A tryptophan sits on a helix of the target, a Knr4/Smi1-like domain-containing protein from Methanomicrobiaceae, amid hydrophobic side chains and a few arginines. A 63-residue minibinder lays two helices across this surface.

Target sequence: MLAMKKIHWENTEKKRDDFDELIPCIEKAFLLTFPEDFKTCAIENGGGSPSPCRFNVENKKEKKFTKLLSLNPRSKDFFWRHYVAAGWHPLGYRGDPYPIAQDAEGNYICLDYEGCYPPKIVYVTAKWATTGWKTIISDSFSAFLKMLY

Starting binder: LKNNPLYMEIIAALRDIKKEVRAFLKKEGFKPVKDPKLAKKVAKIIIKRLDEKIKVMEEIEKQ

Here is the predicted structure of the unmutated complex.
């Protein structure tokens, strides 16, 4: 099997021994089906920061991926906590994309289920924008990680 | 029946989040925000969503 681009993760949370049982509970509770590539990464690296970390939005705007959100409900970075916190934002209170990572500006990288499964990866800004509040980054989490430089 | 501790952990997390939103609303943290009227509205919607989700999860846990 071809290995993905190697990314070094720092400051990851302790992996829960019971994630195999916990994640199905989360999926049932929130009516979500996490894509396998994201799920595999989040189990090992939740709360962590990738290296390399830079990616581009709209070809010209460099961003820095600073934190992978956690699937651990006990984490301060539990993804639903950020989903609710983003509800102070336009994206959150309308059932919009689910945040799975944060950049250095406090904006979100999200799973977007609006079109189909598997979800696309979108960049969501904190601003009330007349345009571009949600920008497609890639077709999958694995493809997104390959963009990091 | 369904006293699954993993579901109870998720419910506890939602309750903690609800407590934080209520503290924000009561403390009127909306004053420093750009649009405090919208922020108050959004906070009330979030509390309603959390109540609905917790209720659904409590129903699942009991089945």

All structures and effects on binding described here come from computation, not experiment.

Problem: Binder Ile10 rests against target Leu22, Cys25, Ile26 and Phe30, and binder Glu20 pairs with target Arg81. What does p.Ile10Tyr/p.Glu20Tyr do?

Solution: Predicted affinity falls steeply, and no reliable pose emerges. Tyrosine may be too bulky for the hydrophobic patch, and it cannot keep the salt bridge, but the two effects are not separated.

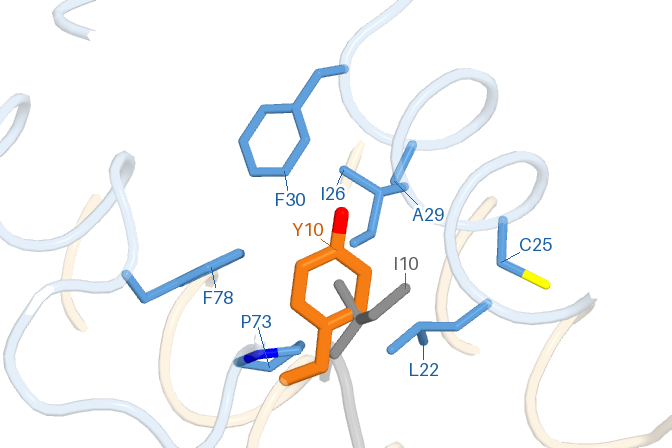
The p.Ile10Tyr swap, old side chain gray and new orange, with target residues including Leu22, Ile26 and Phe30 in blue. The close-ups each come from a single predicted structure, whose polar contacts are dashed; the text counts only contacts that most of the models share.

Problem: Binder Glu9 pairs with target Arg16 and Arg74, Ile17 touches target Trp80, Arg81 and Val84, and Lys53 meets target Ala29 and Phe30, hydrogen-bonding to the former's backbone. How does p.Glu9Asp/p.Ile17Ala/p.Lys53Ala fare?

Solution: It is predicted to destabilize the complex. The binder's placement is uncertain, though three shortened side chains plausibly give up too much contact.

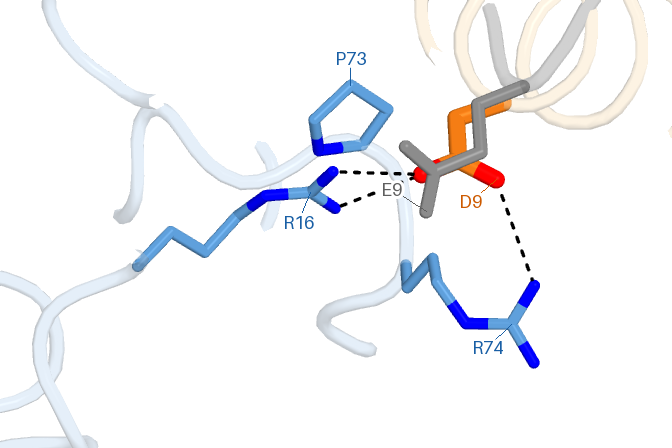
The p.Glu9Asp swap beside target Arg16, Pro73 and Arg74.

Problem: Binder Glu9 bridges those two arginines, while binder Arg49 hydrogen-bonds to the backbone of target Gly92 and Tyr93. What follows from p.Glu9Lys/p.Arg49Lys?

Solution: Predicted affinity falls sharply, with no dependable pose. Lys9 probably faces repulsion from the target arginines, and Lys49 may not reproduce arginine's hydrogen bonds.

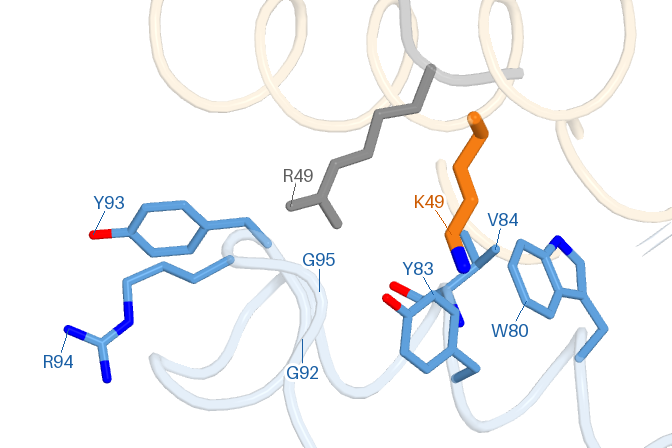
The p.Arg49Lys swap, laid onto the earlier pose, near target Gly92 and Tyr93.

Problem: Binder Glu20 forms a salt bridge with target Arg81, and binder Leu50 only grazes target Trp80. What about p.Glu20Asp/p.Leu50Ile?

Solution: Predicted affinity rises, and this candidate replaces the start as the working design. Ile50 settles against target Trp80. Asp20 has no steady partner, but binder Asp16 picks up target Arg81, and binder Leu38 meets target His89. Closer packing with a replacement salt bridge may explain the gain.

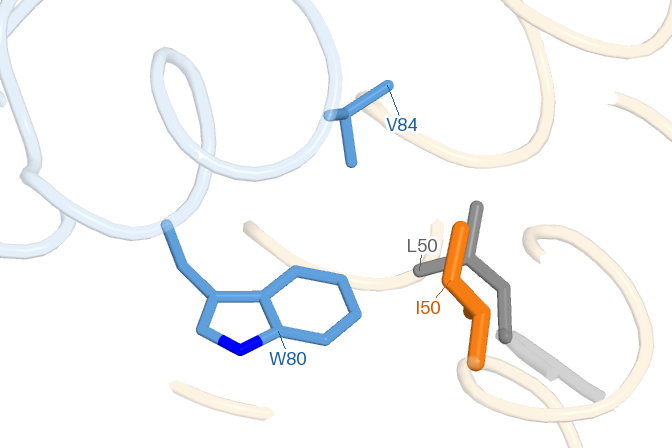
The p.Leu50Ile swap beside target Trp80 and Val84.

Problem: Binder Leu14 lies against target Phe30 and Trp80. What is the effect of p.Leu14Ala?

Solution: The swap is predicted to stabilize the complex greatly and is kept. Ala14 still touches Trp80, while binder Tyr7, Ile46 and Ile50 gain target Ala29, Gly87 and Val84, respectively. Some contacts go, including the salt bridge from binder Asp16. The smaller side chain probably lets both helices seat better around the tryptophan.

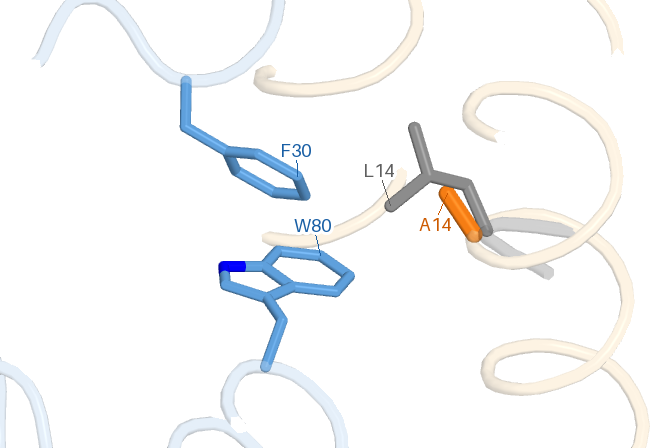
The p.Leu14Ala swap facing target Phe30 and Trp80.

Problem: Binder Ile50 contacts target Trp80 and Val84, and binder Met57 covers target Ala29 and Phe30. How does p.Ile50Leu/p.Met57Ile compare?

Solution: Predicted affinity falls a long way. Leu50 loses target Val84, Ile57 loses target Phe30, and contacts along the first helix reshuffle. Side-chain shape seems to matter in this pose, though neither swap can be blamed alone.

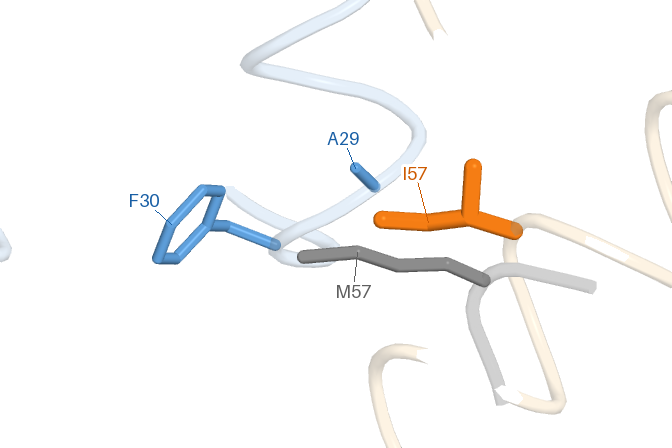
The p.Met57Ile swap beside target Ala29 and Phe30.

Problem: Binder Ala14 touches target Trp80. What happens with p.Ala14Glu?

Solution: It is predicted to destabilize the complex severely. Glu14 hydrogen-bonds to Trp80, but binder Leu1 and Ile60 lose target Lys28 and Leu31. The new bond probably cannot repay the cost of putting a larger, charged group in hydrophobic surroundings.

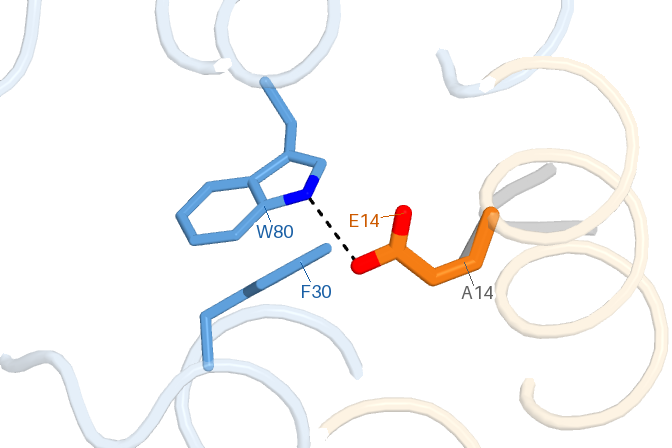
The p.Ala14Glu swap next to target Phe30 and Trp80.

Problem: Binder Ile10 occupies the patch around target Leu22 and Ile26, and binder Ala13 rests on target Pro73. Where does p.Ile10Glu/p.Ala13Leu lead?

Solution: Predicted affinity falls heavily, and the binder cannot be placed with confidence. Burying a carboxylate is likely costly, and leucine may crowd the proline.

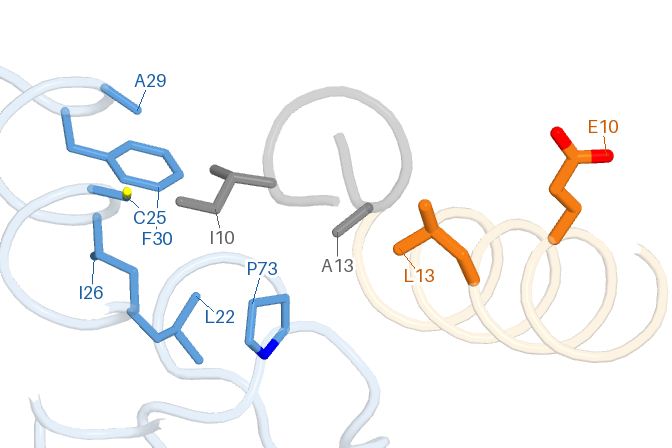
The p.Ile10Glu/p.Ala13Leu swaps, laid onto the earlier pose, near target Leu22, Ile26, Phe30 and Pro73.

Problem: Binder Tyr7 leans on target Cys25 and Ala29, and binder Ala13 on target Pro73. What does p.Tyr7Phe/p.Ala13Ser bring?

Solution: Predicted affinity rises, and both swaps join the working design. Phe7 also reaches target Lys28, Ser13 hydrogen-bonds to the backbone of Pro73, and binder Lys53 meets target Tyr83. Serine may help by adding a polar bond with little bulk.

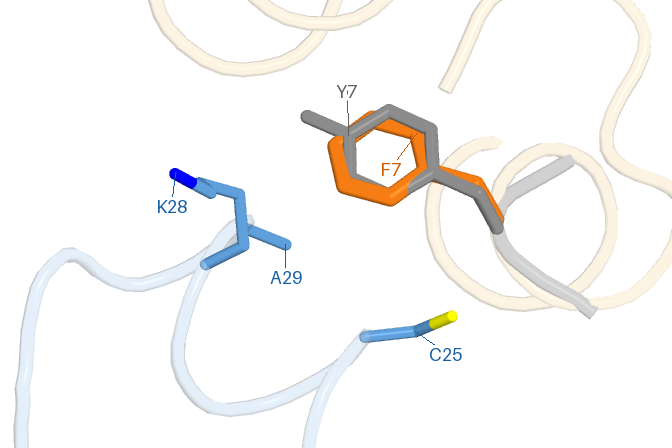
The p.Tyr7Phe swap beside target Cys25, Lys28 and Ala29.

Problem: Binder Leu1 touches target Lys28, while binder Leu38 now has no lasting contact. How does p.Leu1Met/p.Leu38Ala turn out?

Solution: Predicted affinity is about level, so the working design stays. Met1 adds target Cys25, Ala38 makes no steady contact, and binder Lys53 loses target Tyr83. Both swapped positions appear peripheral.

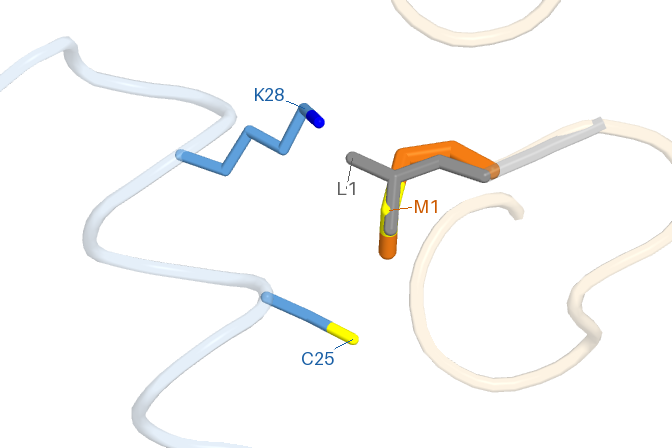
The p.Leu1Met swap near target Cys25 and Lys28.

Problem: Binder Phe7 contacts target Cys25, Lys28 and Ala29, and binder Ile45 contacts target Pro90. What comes of p.Phe7Tyr/p.Ile45Phe?

Solution: Predicted affinity hardly moves, and neither swap is kept. Tyr7 loses Lys28, and Phe45 merely brushes target Gly92. Tolerance of tyrosine hints that Ser13 mattered more in the earlier gain, without proving it.

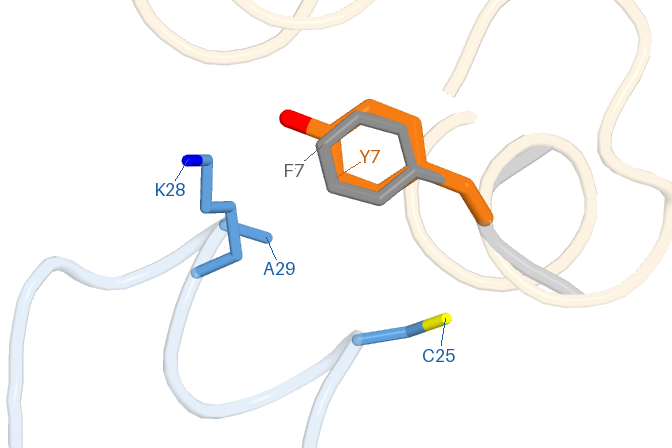
The p.Phe7Tyr swap against target Cys25, Lys28 and Ala29.

Problem: Binder Lys18 has no steady partner, Ile50 touches target Trp80 and Val84, and Lys53 touches target Trp80 and Tyr83. What does p.Lys18Met/p.Ile50Leu/p.Lys53Gly do?

Solution: It is predicted to stabilize the complex, and all three swaps carry forward. The pose shifts: Met18 reaches target Trp80 and Pro90, Leu50 moves onto Pro90, and Gly53 skims target Leu91. Binder Ala14 and Ile17 gain target Phe30 and Phe78, while binder Met57 leaves target Ala29 and Phe30. Methionine seems to take over the second helix's hold on the tryptophan, which may be why Leu50, earlier part of a loss, is now acceptable.

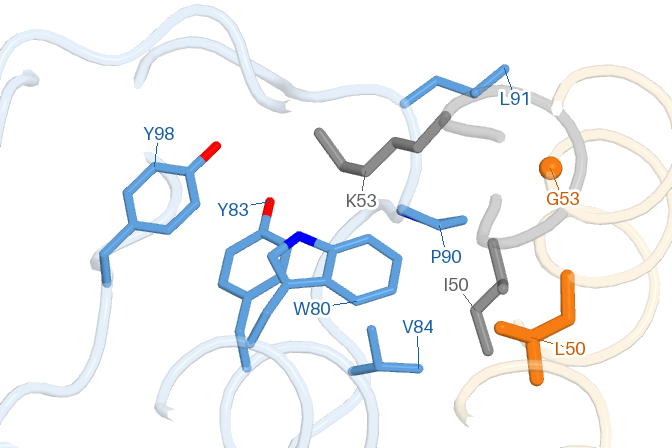
The p.Ile50Leu/p.Lys53Gly swaps among target Trp80, Tyr83, Val84, Pro90 and Leu91.

Problem: Binder Asp20 now forms a salt bridge with target Arg81, and binder Gly53 scarcely reaches target Leu91. What about p.Asp20Gln/p.Gly53Phe?

Solution: Predicted affinity falls. Phe53 contacts target His89, Pro90 and Leu91, but binder Leu50 and Val56 lose their hold on that loop, and binder Arg49 nears the like-charged target Arg94. Gln20 keeps only a hydrogen bond to Arg81. Displaced packing and poorer electrostatics could both contribute.

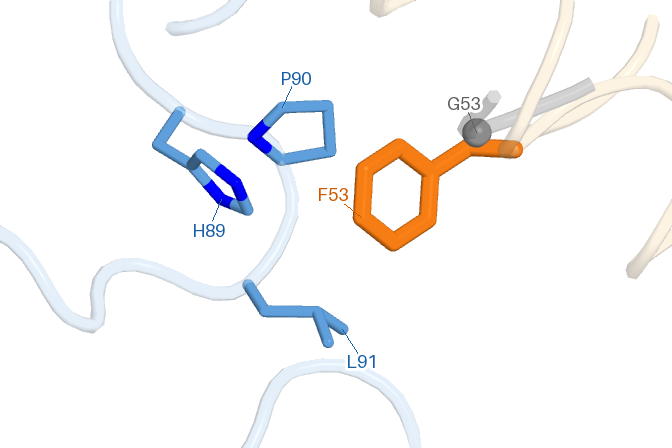
The p.Gly53Phe swap beside target His89, Pro90 and Leu91.

Problem: Binder Phe7 sits on target Cys25 and Ala29, while binder Glu9 pairs with target Arg16 and Arg74 and touches Pro73. How does p.Phe7Leu/p.Glu9Asp fare?

Solution: Predicted affinity is essentially unchanged, and the working design stands. Leu7 keeps the ring's partners and adds target Lys28, while Asp9 retains only the bridge to Arg74. A shorter acid may suffice, unless the two swaps offset each other.

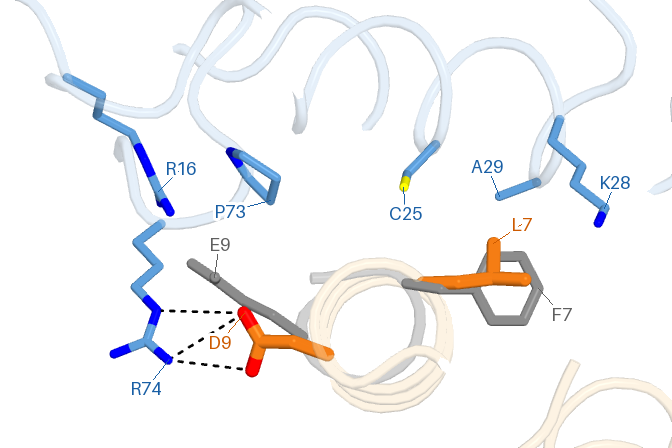
The p.Phe7Leu/p.Glu9Asp swaps with target Arg16, Cys25, Lys28, Ala29 and Arg74.

Problem: Binder Phe7 touches target Cys25 and Ala29, Ala14 touches target Phe30 and Trp80, and Val33 grazes target Ala129. What follows from p.Phe7Val/p.Ala14Trp/p.Val33Ile?

Solution: Predicted affinity falls steeply. Trp14 adds target Ala29 and Ile33 finds target Trp128, but Val7 loses Ala29 and binder Ile10 loses target Phe30. Bulk at position 14 probably disturbs the neighbouring packing, in keeping with the leucine and glutamate results, although the other swaps may share the cost.

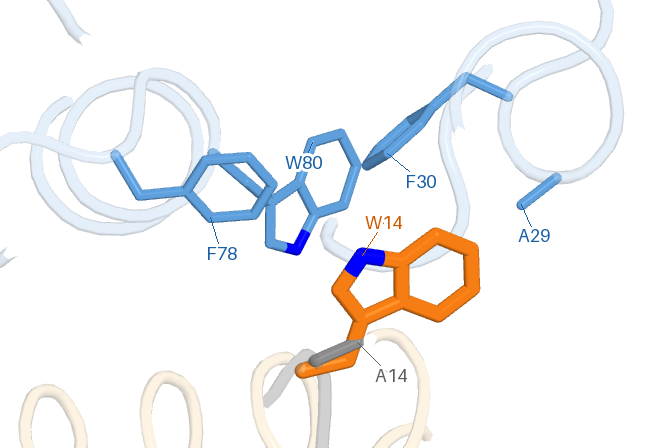
The p.Ala14Trp swap among target Ala29, Phe30, Phe78 and Trp80.

Problem: Binder Asn4, in a loop, lightly brushes target Cys25. What is the effect of p.Asn4Asp?

Solution: Predicted affinity holds about steady, and the swap is not adopted. Asp4 has the same glancing contact, so its charge probably has little to act on.

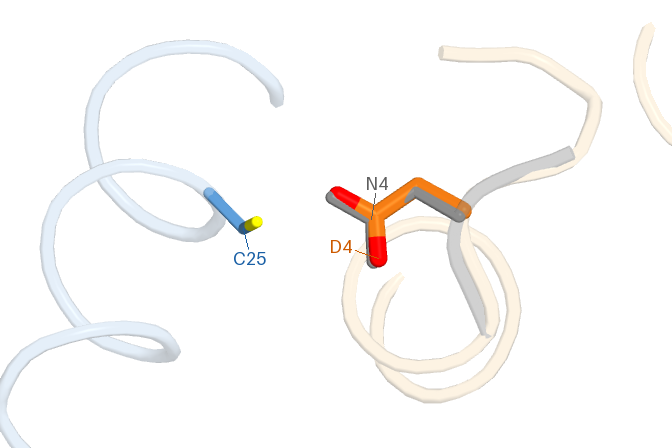
The p.Asn4Asp swap near target Cys25.

The best design overall is the candidate that introduces Met18 and Gly53. It differs from the start by p.Tyr7Phe/p.Ala13Ser/p.Leu14Ala/p.Lys18Met/p.Glu20Asp/p.Lys53Gly, with position 50 back at leucine. Its predicted affinity is far higher than the starting binder's, and its interface is modelled with confidence.

Final binder: LKNNPLFMEIIASARDIMKDVRAFLKKEGFKPVKDPKLAKKVAKIIIKRLDEGIKVMEEIEKQ

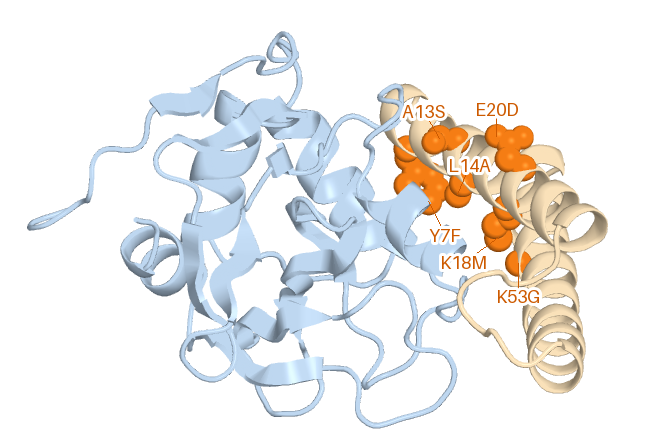
The whole final complex, target pale blue and binder pale orange, with side chains that differ from the start as orange spheres.

The predictions favor a hydrophobic face on the binder's first helix: Ile10 against target Leu22, Cys25, Ile26 and Phe30, with Ile17 and Met18 around target Trp80. Between them, position 14 does best small, and alanine there is the only gain traced to a single swap. Position 7 appears to accept phenylalanine, tyrosine or leucine. At the edges, the favored design offers Ser13 to the backbone of target Pro73, an acid at position 9 to target Arg16 and Arg74, and another at position 20 to target Arg81. On the second helix, Ile46, Arg49, Leu50 and Val56 follow the target loop from Gly87 to Leu91, with Gly53 apparently leaving them room.

The predictions disfavor bulk or negative charge at binder position 14. With less certainty, since the swaps come in combination, they also argue against tyrosine or glutamate at 10, lysine at 9, leucine at 13, trimming Ile17, and a large ring at 53.